# Designing a minibinder against a YbaB/EbfC family DNA-binding protein

The binder covers a largely greasy surface formed by several helices of the target, with strand and loop residues along one side and charged residues around the rim. The target is a YbaB/EbfC family DNA-binding protein from Streptosporangiaceae; the sequence shown may be one domain of it. All structures and binding outcomes described here are computed; none has been measured.

Target sequence: MGDAPEARGKEQPVYNLDADPANWREGDLERDAERAAKIMAWVEEARDELESIVGEGEAGEGQIKVTTTADGLVRDVVVTRRAMRLDSRTLAEQLLLAVGRAQDDAERRGRAMLDEALGEVLPPGTLDLGVVEEEQGRLLRLFERP

Starting binder: MSKAIKAIYEKAEETAEEQYEMLMDALDEFLDDPDLSEEEKEEAEKRVDKLVNRIKRTVFFFMVLGILLLN

The 71-residue binder is two helices joined by a loop. Helix 1 lies near target residues Leu73, Val74, Leu95 and Phe143. Helix 2 runs along Leu96, Val99, Leu114, Val132, Gln136 and Leu140. At the polar edge, binder Arg54 forms salt bridges with target Asp104 and Glu107. Each variant below starts from the best design so far.

## Leucine at 2, glutamine at 51, leucine at 57

This variant puts leucine in place of Ser2, glutamine in place of Leu51 and leucine in place of Arg57. Ser2 has no steady target contact. Leu51, in helix 2, packs on target Leu96 and Val99, and its backbone hydrogen-bonds to Gln103. Arg57 packs on Leu140, with a backbone hydrogen bond to Gln136.

In this variant, the binder's hold on the target is predicted to be much weaker, so the starting design stays. The model settles on no reliable bound arrangement, so there are no new contacts to read. Placing a polar amide against Leu96 and Val99 is a plausible contributor, but the three substitutions cannot be separated.

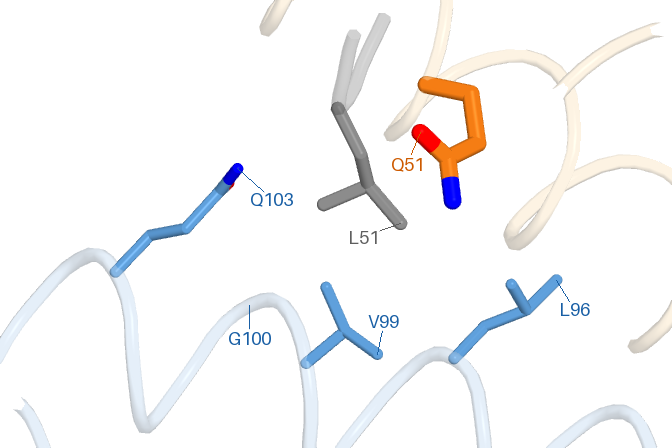
Glutamine (orange) in place of binder Leu51 (gray), laid onto the earlier pose, near target Leu96, Val99, Gly100 and Gln103 (blue). These views use one predicted model apiece and draw its polar contacts as dashes; a bond that most other predictions lack is treated as absent in the text.

## Leucine at 48, tryptophan at 60, methionine at 65

All three positions are in helix 2. Leucine replaces Val48, which packs on target Leu96. Tryptophan replaces Phe60, which sits among Gln136, Leu139, Leu140 and Phe143. Methionine replaces Leu65, which packs on Leu114 and Val132.

With these substitutions applied, binding to the target is presumably much reduced, and none is kept. Again the predicted complex is too uncertain to give contacts. All three new side chains are still hydrophobic, so lost greasiness is not an obvious cause; a poor fit in size or shape is possible.

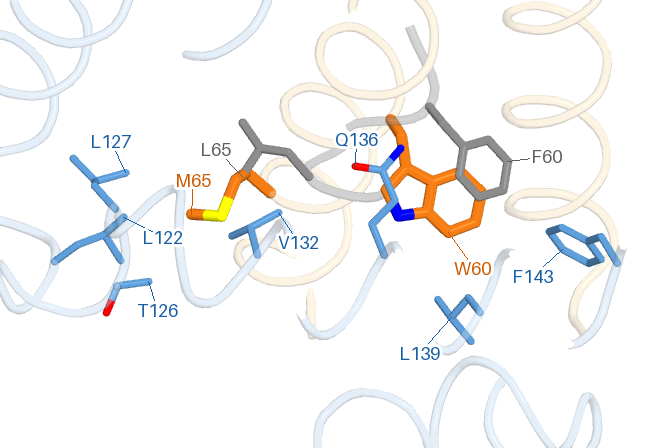
Tryptophan in place of binder Phe60 and methionine in place of Leu65, near target Leu122, Val132, Gln136, Leu139 and Phe143.

## Methionine at 61

Methionine takes the place of Phe61 in helix 2. The phenylalanine packs on target Leu129, Val132, Glu133 and Gln136.

The Phe61 variant — a drop; it is predicted to bind the target worse, and phenylalanine stays. Met61 makes only slight contact with Leu114, Val132 and Gln136, and neighboring Leu65 loses its packing on Leu114. The binder's Tyr9 gains a hydrogen bond to the backbone of Phe143, which evidently does not compensate. The likely reason is that flexible methionine fills this site less well than an aromatic ring.

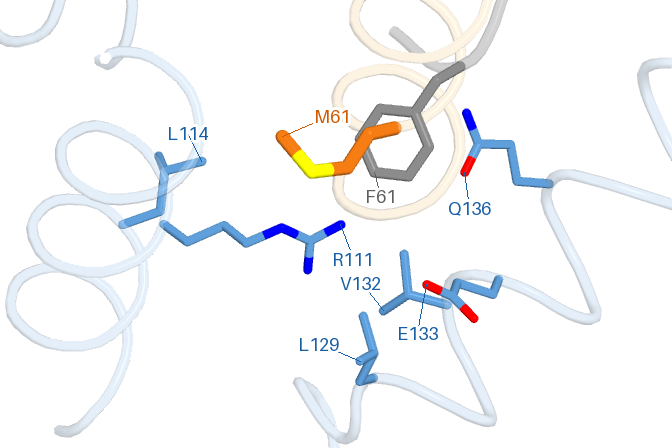
Methionine in place of binder Phe61, near target Leu114, Leu129, Val132, Glu133 and Gln136.

## Lysine at 36, alanine at 54, glutamate at 65

Lysine replaces Leu36, a loop residue packing on target Arg89. Alanine replaces Arg54, which packs on Gln103 and Asp104 and forms salt bridges with Asp104 and Glu107. Glutamate replaces Leu65, which packs on Leu114 and Val132.

Against the best design so far, this variant loses heavily on predicted affinity and is set aside. No dependable pose emerges. The chemistry is unfavorable at each site: lysine faces a like charge, alanine cannot form the salt bridges, and glutamate brings charge to a greasy contact. Their separate shares are unknown.

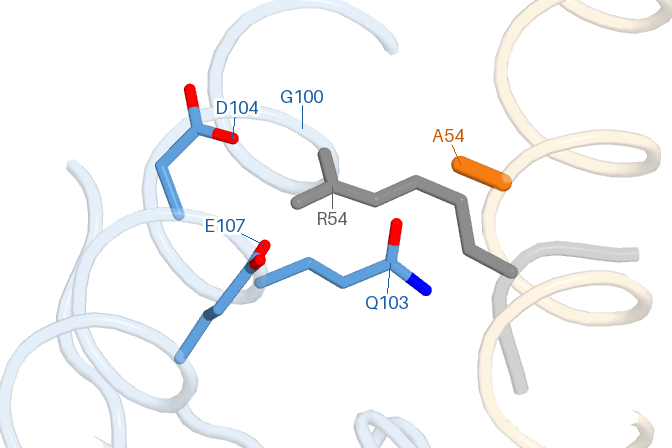
Alanine in place of binder Arg54, laid onto the earlier pose, near target Gly100, Gln103, Asp104 and Glu107.

## Isoleucine at 26

Isoleucine takes the place of Ala26, near the end of helix 1. The small alanine makes only marginal contact with target Leu95.

Binding is evaluated for this single substitution, which is predicted to help greatly; Ile26 is carried forward. It now packs on both Val77 and Leu95, while the binder's Gln19 gains packing on Val74. The larger hydrophobic side chain probably covers greasy surface that alanine leaves exposed.

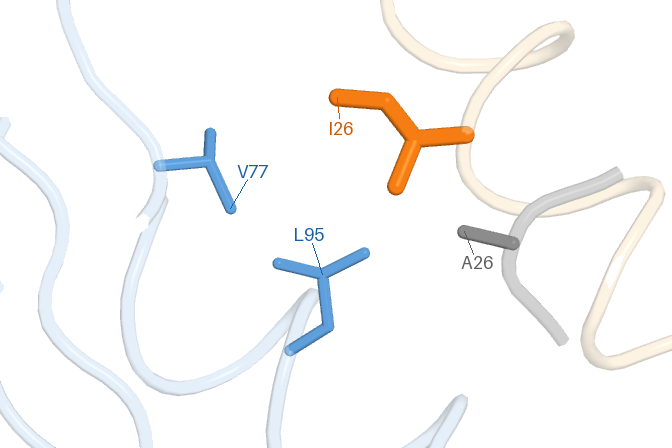
Isoleucine in place of binder Ala26, near target Val77 and Leu95.

## Serine at 3

Serine takes the place of Lys3, close to the start of helix 1. The lysine has no steady contact with the target.

In the Lys3 variant, the binder's hold on the target is predicted to be about unchanged, and lysine is retained. Ser3 has no steady contact either. The binder's Glu40 loses its packing on Arg89, with little apparent consequence. A position this detached probably has little direct influence.

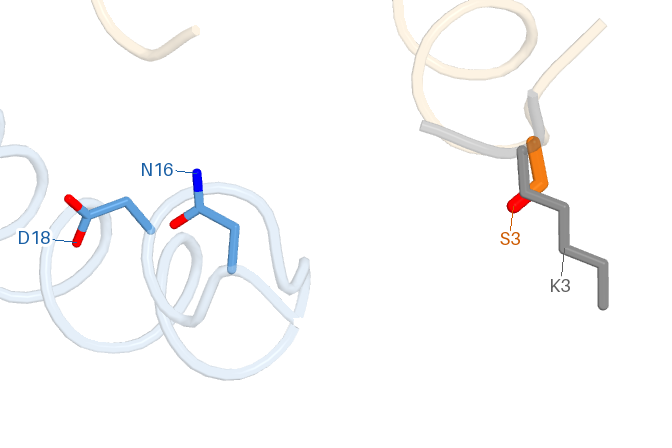
Serine in place of binder Lys3, near target Asn16 and Asp18.

## Serine at 7, glutamine at 36, glutamine at 51

Serine replaces Ala7, which has no steady target contact. Glutamine replaces Leu36, now packing on target Ser88 and Arg89, and also Leu51, which packs on Leu96, Val99 and Gln103 and keeps its backbone hydrogen bond to Gln103.

With these substitutions applied, binding to the target is presumably much reduced, and the variant is not adopted. This time a pose can be read. Gln51 keeps Val99 and the backbone hydrogen bond but loses Leu96; Gln36 has no steady contact; Ser7 only grazes Met40. The binder's Asp33 also loses its packing and hydrogen bond to Ser88. Less hydrophobic contact is a likely factor, though no single substitution can be blamed.

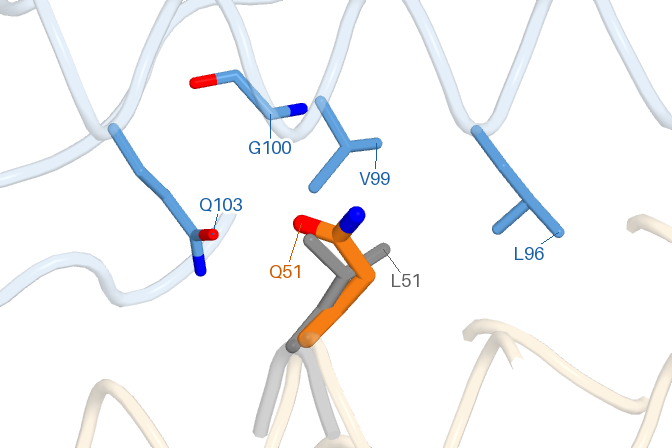
Glutamine in place of binder Leu51, near target Leu96, Val99, Gly100 and Gln103.

## Phenylalanine at 27, tryptophan at 30, histidine at 64

Phenylalanine replaces Leu27, which packs on target Ala92, Leu95 and Leu96. Tryptophan replaces Phe30, which touches Met84, Leu91, Ala92 and Leu95 and has a backbone hydrogen bond to Ser88. Histidine replaces Val64, which packs on Val132, Glu135 and Gln136.

This variant — a drop; it is predicted to bind the target worse, and the best design so far stands. Phe27 keeps its partners, but Trp30 loses Met84 and the backbone hydrogen bond. His64 bonds to Gln136 but gives up Val132 and Glu135, and Ile26 loses both Val77 and Leu95. Some small contacts appear elsewhere. The bulkier aromatics may disturb the packing around Ile26, but the combination leaves this unproven.

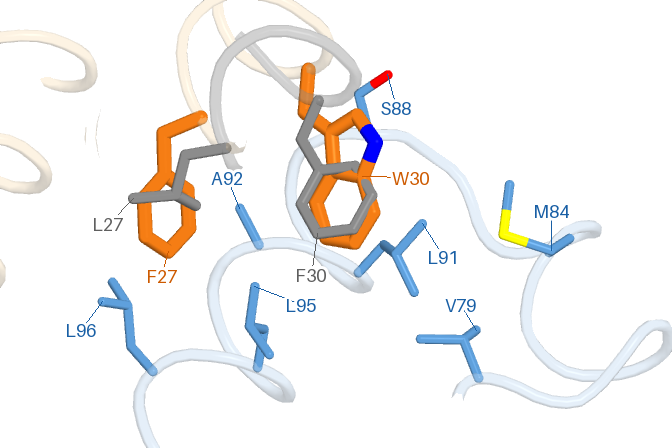
Tryptophan in place of binder Phe30 and phenylalanine in place of Leu27, near target Met84, Ser88, Leu91, Ala92, Leu95 and Leu96.

## Glycine at 7

Glycine takes the place of Ala7 in helix 1, where alanine has no steady target contact.

Against the best design so far, the Ala7 variant roughly ties on predicted affinity, and alanine remains. Gly7 also lacks a steady contact. Elsewhere, Ile26 loses its packing on Leu95 and Lys56 its salt bridge with Glu144. The contacts do not explain why these losses cost so little.

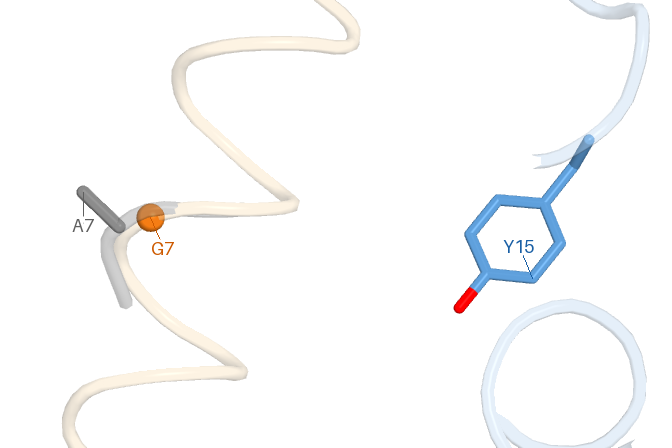
Glycine in place of binder Ala7, near target Tyr15.

## Phenylalanine at 27, arginine at 36, valine at 51

Phenylalanine replaces Leu27, on target Ala92, Leu95 and Leu96. Arginine replaces Leu36, on Ser88 and Arg89. Valine replaces Leu51, on Leu96, Val99 and Gln103.

Binding is evaluated for the three together, which are predicted to hurt it badly; none is kept. The model offers no trustworthy pose. Arg36 would place positive charge near Arg89, a plausible but unisolated problem.

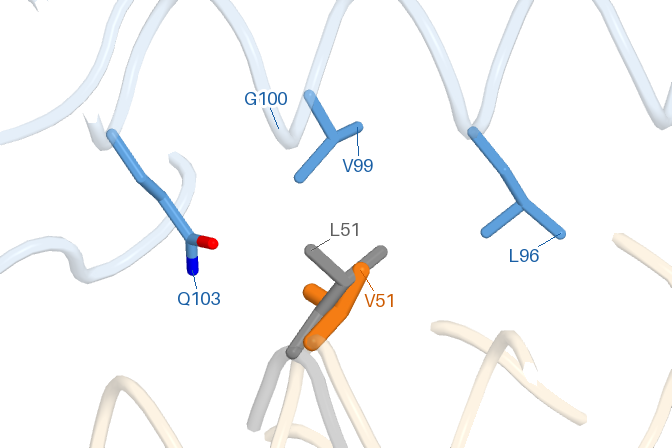
Valine in place of binder Leu51, near target Leu96, Val99, Gly100 and Gln103.

## Alanine at 36, proline at 53, alanine at 70

Alanine replaces Leu36, which packs on target Ser88 and Arg89. Proline replaces Asn53, a helix 2 residue without steady target contact. Alanine replaces Leu70, which packs on target Lys38.

In this variant, the binder's hold on the target is predicted to be much weaker, and the earlier residues stay. No clear bound arrangement results. Proline within a helix commonly disrupts it, so damage to helix 2 is a reasonable suspicion, though the two alanines also remove hydrophobic bulk.

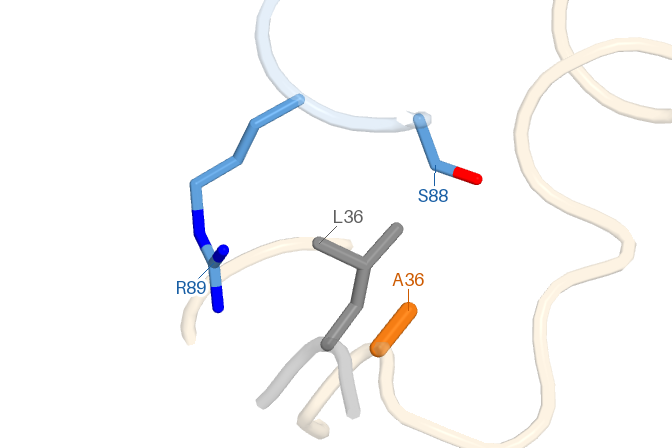
Alanine in place of binder Leu36, laid onto the earlier pose, near target Ser88 and Arg89.

## Alanine at 5, tyrosine at 62, phenylalanine at 66

Alanine replaces Ile5, which packs on target Trp24 and Phe143. Tyrosine replaces Phe62, which packs on Leu50 and Leu114. Phenylalanine replaces Gly66, which only brushes Trp42.

With these substitutions applied, binding to the target is presumably enhanced, and all three are carried forward. Phe66 packs on Val43 and Leu50, Tyr62 keeps both leucines, and Ala5 keeps Phe143 but loses Trp24. The new aromatic contact at 66 is the likeliest source of the gain, but the substitutions were not separated.

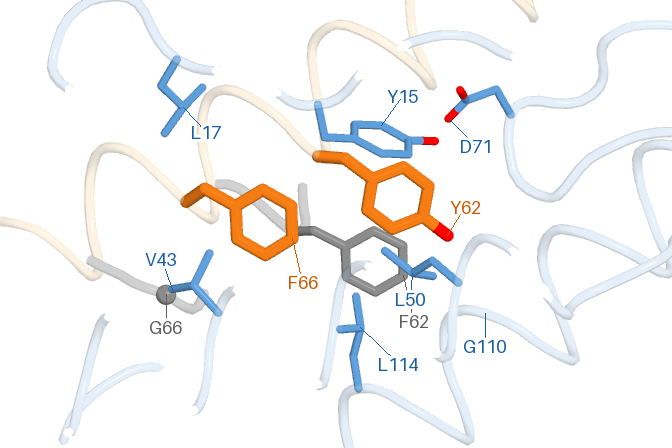
Tyrosine in place of binder Phe62 and phenylalanine in place of Gly66, near target Val43, Leu50, Asp71 and Leu114.

## Phenylalanine at 19, phenylalanine at 36, glutamine at 51

Phenylalanine replaces Gln19, which packs on target Leu73 and whose side chain hydrogen-bonds to the backbone of Val74. Phenylalanine also replaces Leu36, on Ser88 and Arg89. Glutamine replaces Leu51, on Leu96 and Val99.

This variant — a drop; it is predicted to bind the target far worse, and is not retained. Its pose is too uncertain to interpret. Phe19 cannot make the side-chain hydrogen bond, and Gln51 puts polarity beside greasy residues; either could contribute.

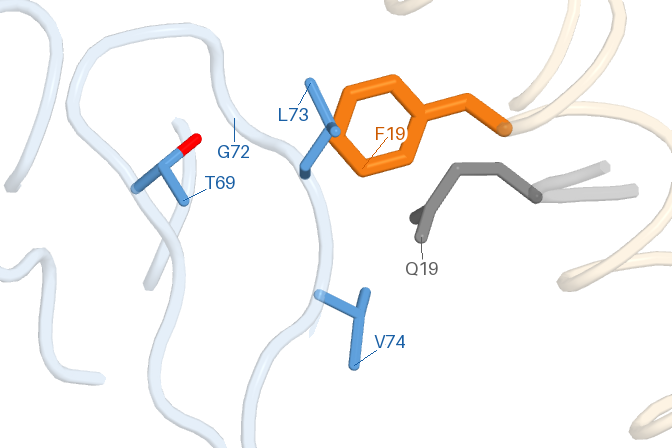
Phenylalanine in place of binder Gln19, laid onto the earlier pose, near target Thr69, Gly72, Leu73 and Val74.

## Tyrosine at 19, leucine at 26, leucine at 47

Tyrosine replaces Gln19, on target Leu73 and the backbone of Val74. Leucine replaces Ile26, on Val77 and Leu95. Leucine also replaces Arg47, which packs on Leu96.

Against the best design so far, this variant loses heavily on predicted affinity, so all three original residues stay. No reliable contacts can be assigned. Replacing Gln19 with a bulkier aromatic may upset a snug polar contact, but the other two changes are equally open to suspicion.

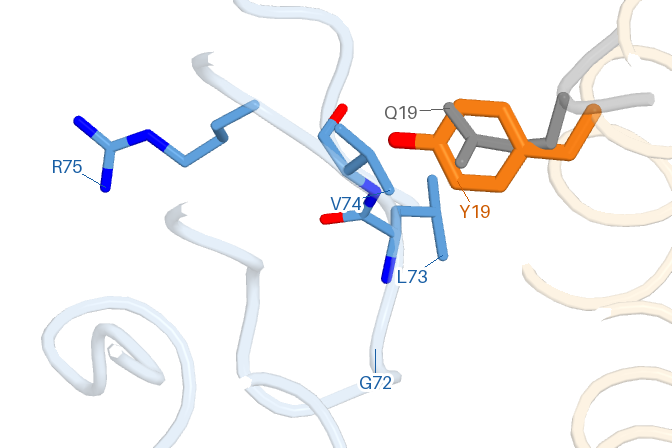
Tyrosine in place of binder Gln19, laid onto the earlier pose, near target Gly72, Leu73, Val74 and Arg75.

## Alanine at 31, lysine at 57, leucine at 64

Alanine replaces Leu31, a loop residue that barely reaches target Ala92. Lysine replaces Arg57, which packs on Leu140 and has a backbone hydrogen bond to Gln136. Leucine replaces Val64, on Val132, Glu135 and Gln136.

Binding is evaluated for the trio, which is predicted to help; all three join the best design so far. Ala31 packs on Ser88, Leu91 and Ala92. Lys57 keeps both of its predecessor's contacts. Leu64 exchanges Val132 for Leu139. Phe30 gains Val79 but loses Leu91 and its backbone hydrogen bond. Better hydrophobic coverage by Ala31 and Leu64 may explain the gain, without showing which matters more.

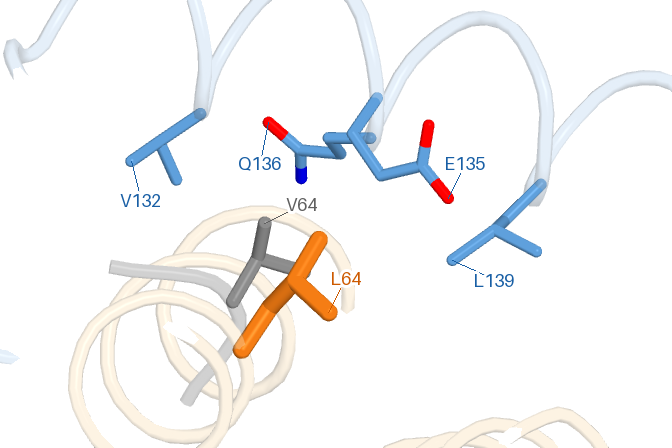
Leucine in place of binder Val64, near target Val132, Glu135, Gln136 and Leu139.

## Glutamate at 60

Glutamate takes the place of Phe60 in helix 2, where phenylalanine packs on target Gln136, Leu139, Leu140 and Phe143.

In the Phe60 variant, the binder's hold on the target is predicted to be weaker, and phenylalanine stays. Glu60 retains only Gln136. Tyr9 loses Leu140 and its hydrogen bond to Glu144, and Ala5 loses Leu139; gains around Leu95 and Arg89 do not make up for this. A charged side chain is probably a poor match for this greasy patch.

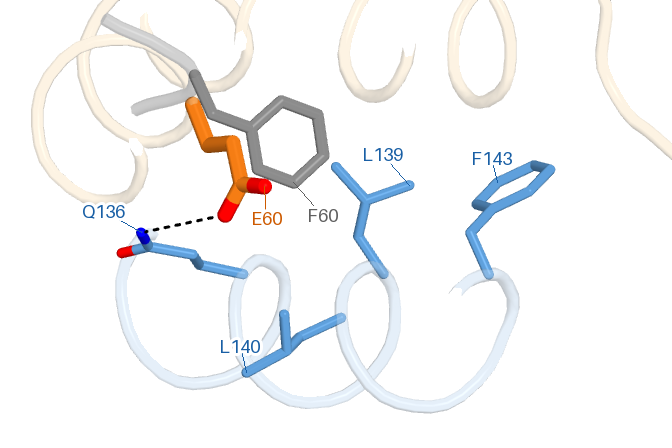
Glutamate in place of binder Phe60, near target Gln136, Leu139, Leu140 and Phe143.

## The final design

The best design overall is the one carrying Ala5, Ile26, Ala31, Lys57, Tyr62, Leu64 and Phe66. It is predicted to bind far better than the starting binder.

Final binder: MSKAAKAIYEKAEETAEEQYEMLMDILDEFADDPDLSEEEKEEAEKRVDKLVNRIKKTVFFYMLLFILLLN

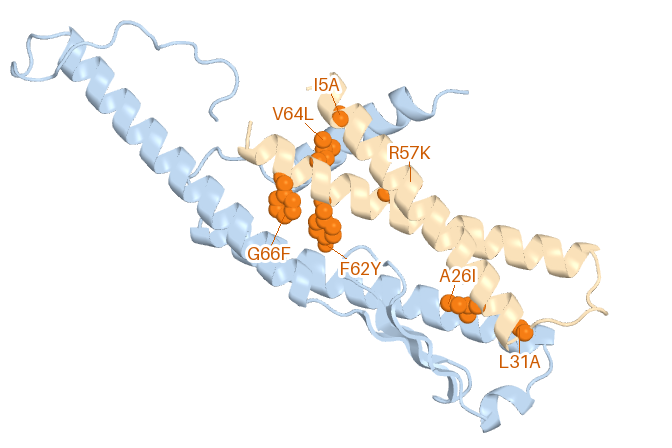
The whole final complex, with the target pale blue, the binder pale orange and the side chains that differ from the start shown as orange spheres.

## What this target wants from a binder

The predictions favor a broad hydrophobic face on helix 2. Position 61 wants an aromatic ring against target Val132 and Gln136: methionine alone weakens predicted binding. Position 60 wants phenylalanine beside Leu139, Leu140 and Phe143; glutamate alone is worse there, and tryptophan appears only in a losing combination. Phenylalanine at 66, reaching Val43 and Leu50, and leucine at 64 both belong to improved combinations, so their individual value is likely rather than shown.

On helix 1, position 26 gives the clearest gain: isoleucine outperforms alanine by covering Val77 and Leu95. Leucine there is untested by itself. Keeping Gln19, with its side-chain hydrogen bond to the backbone of Val74, is prudent, since both aromatic replacements occur in failed combinations.

Leucine at 51 is also worth keeping. Glutamine and valine there appear only in variants with much weaker predicted binding, though always alongside other changes. The same caution applies to replacing Leu36 or Leu65. Arg54 suits the acidic pair Asp104 and Glu107, but its importance has not been isolated.

Positions 3 and 7 tolerate the single substitutions tried, serine and glycine respectively, so they offer little obvious leverage. Above all, the predictions favor filling greasy gaps with well-fitted hydrophobic side chains, keeping charge out of those patches, and placing it opposite the target's acidic rim.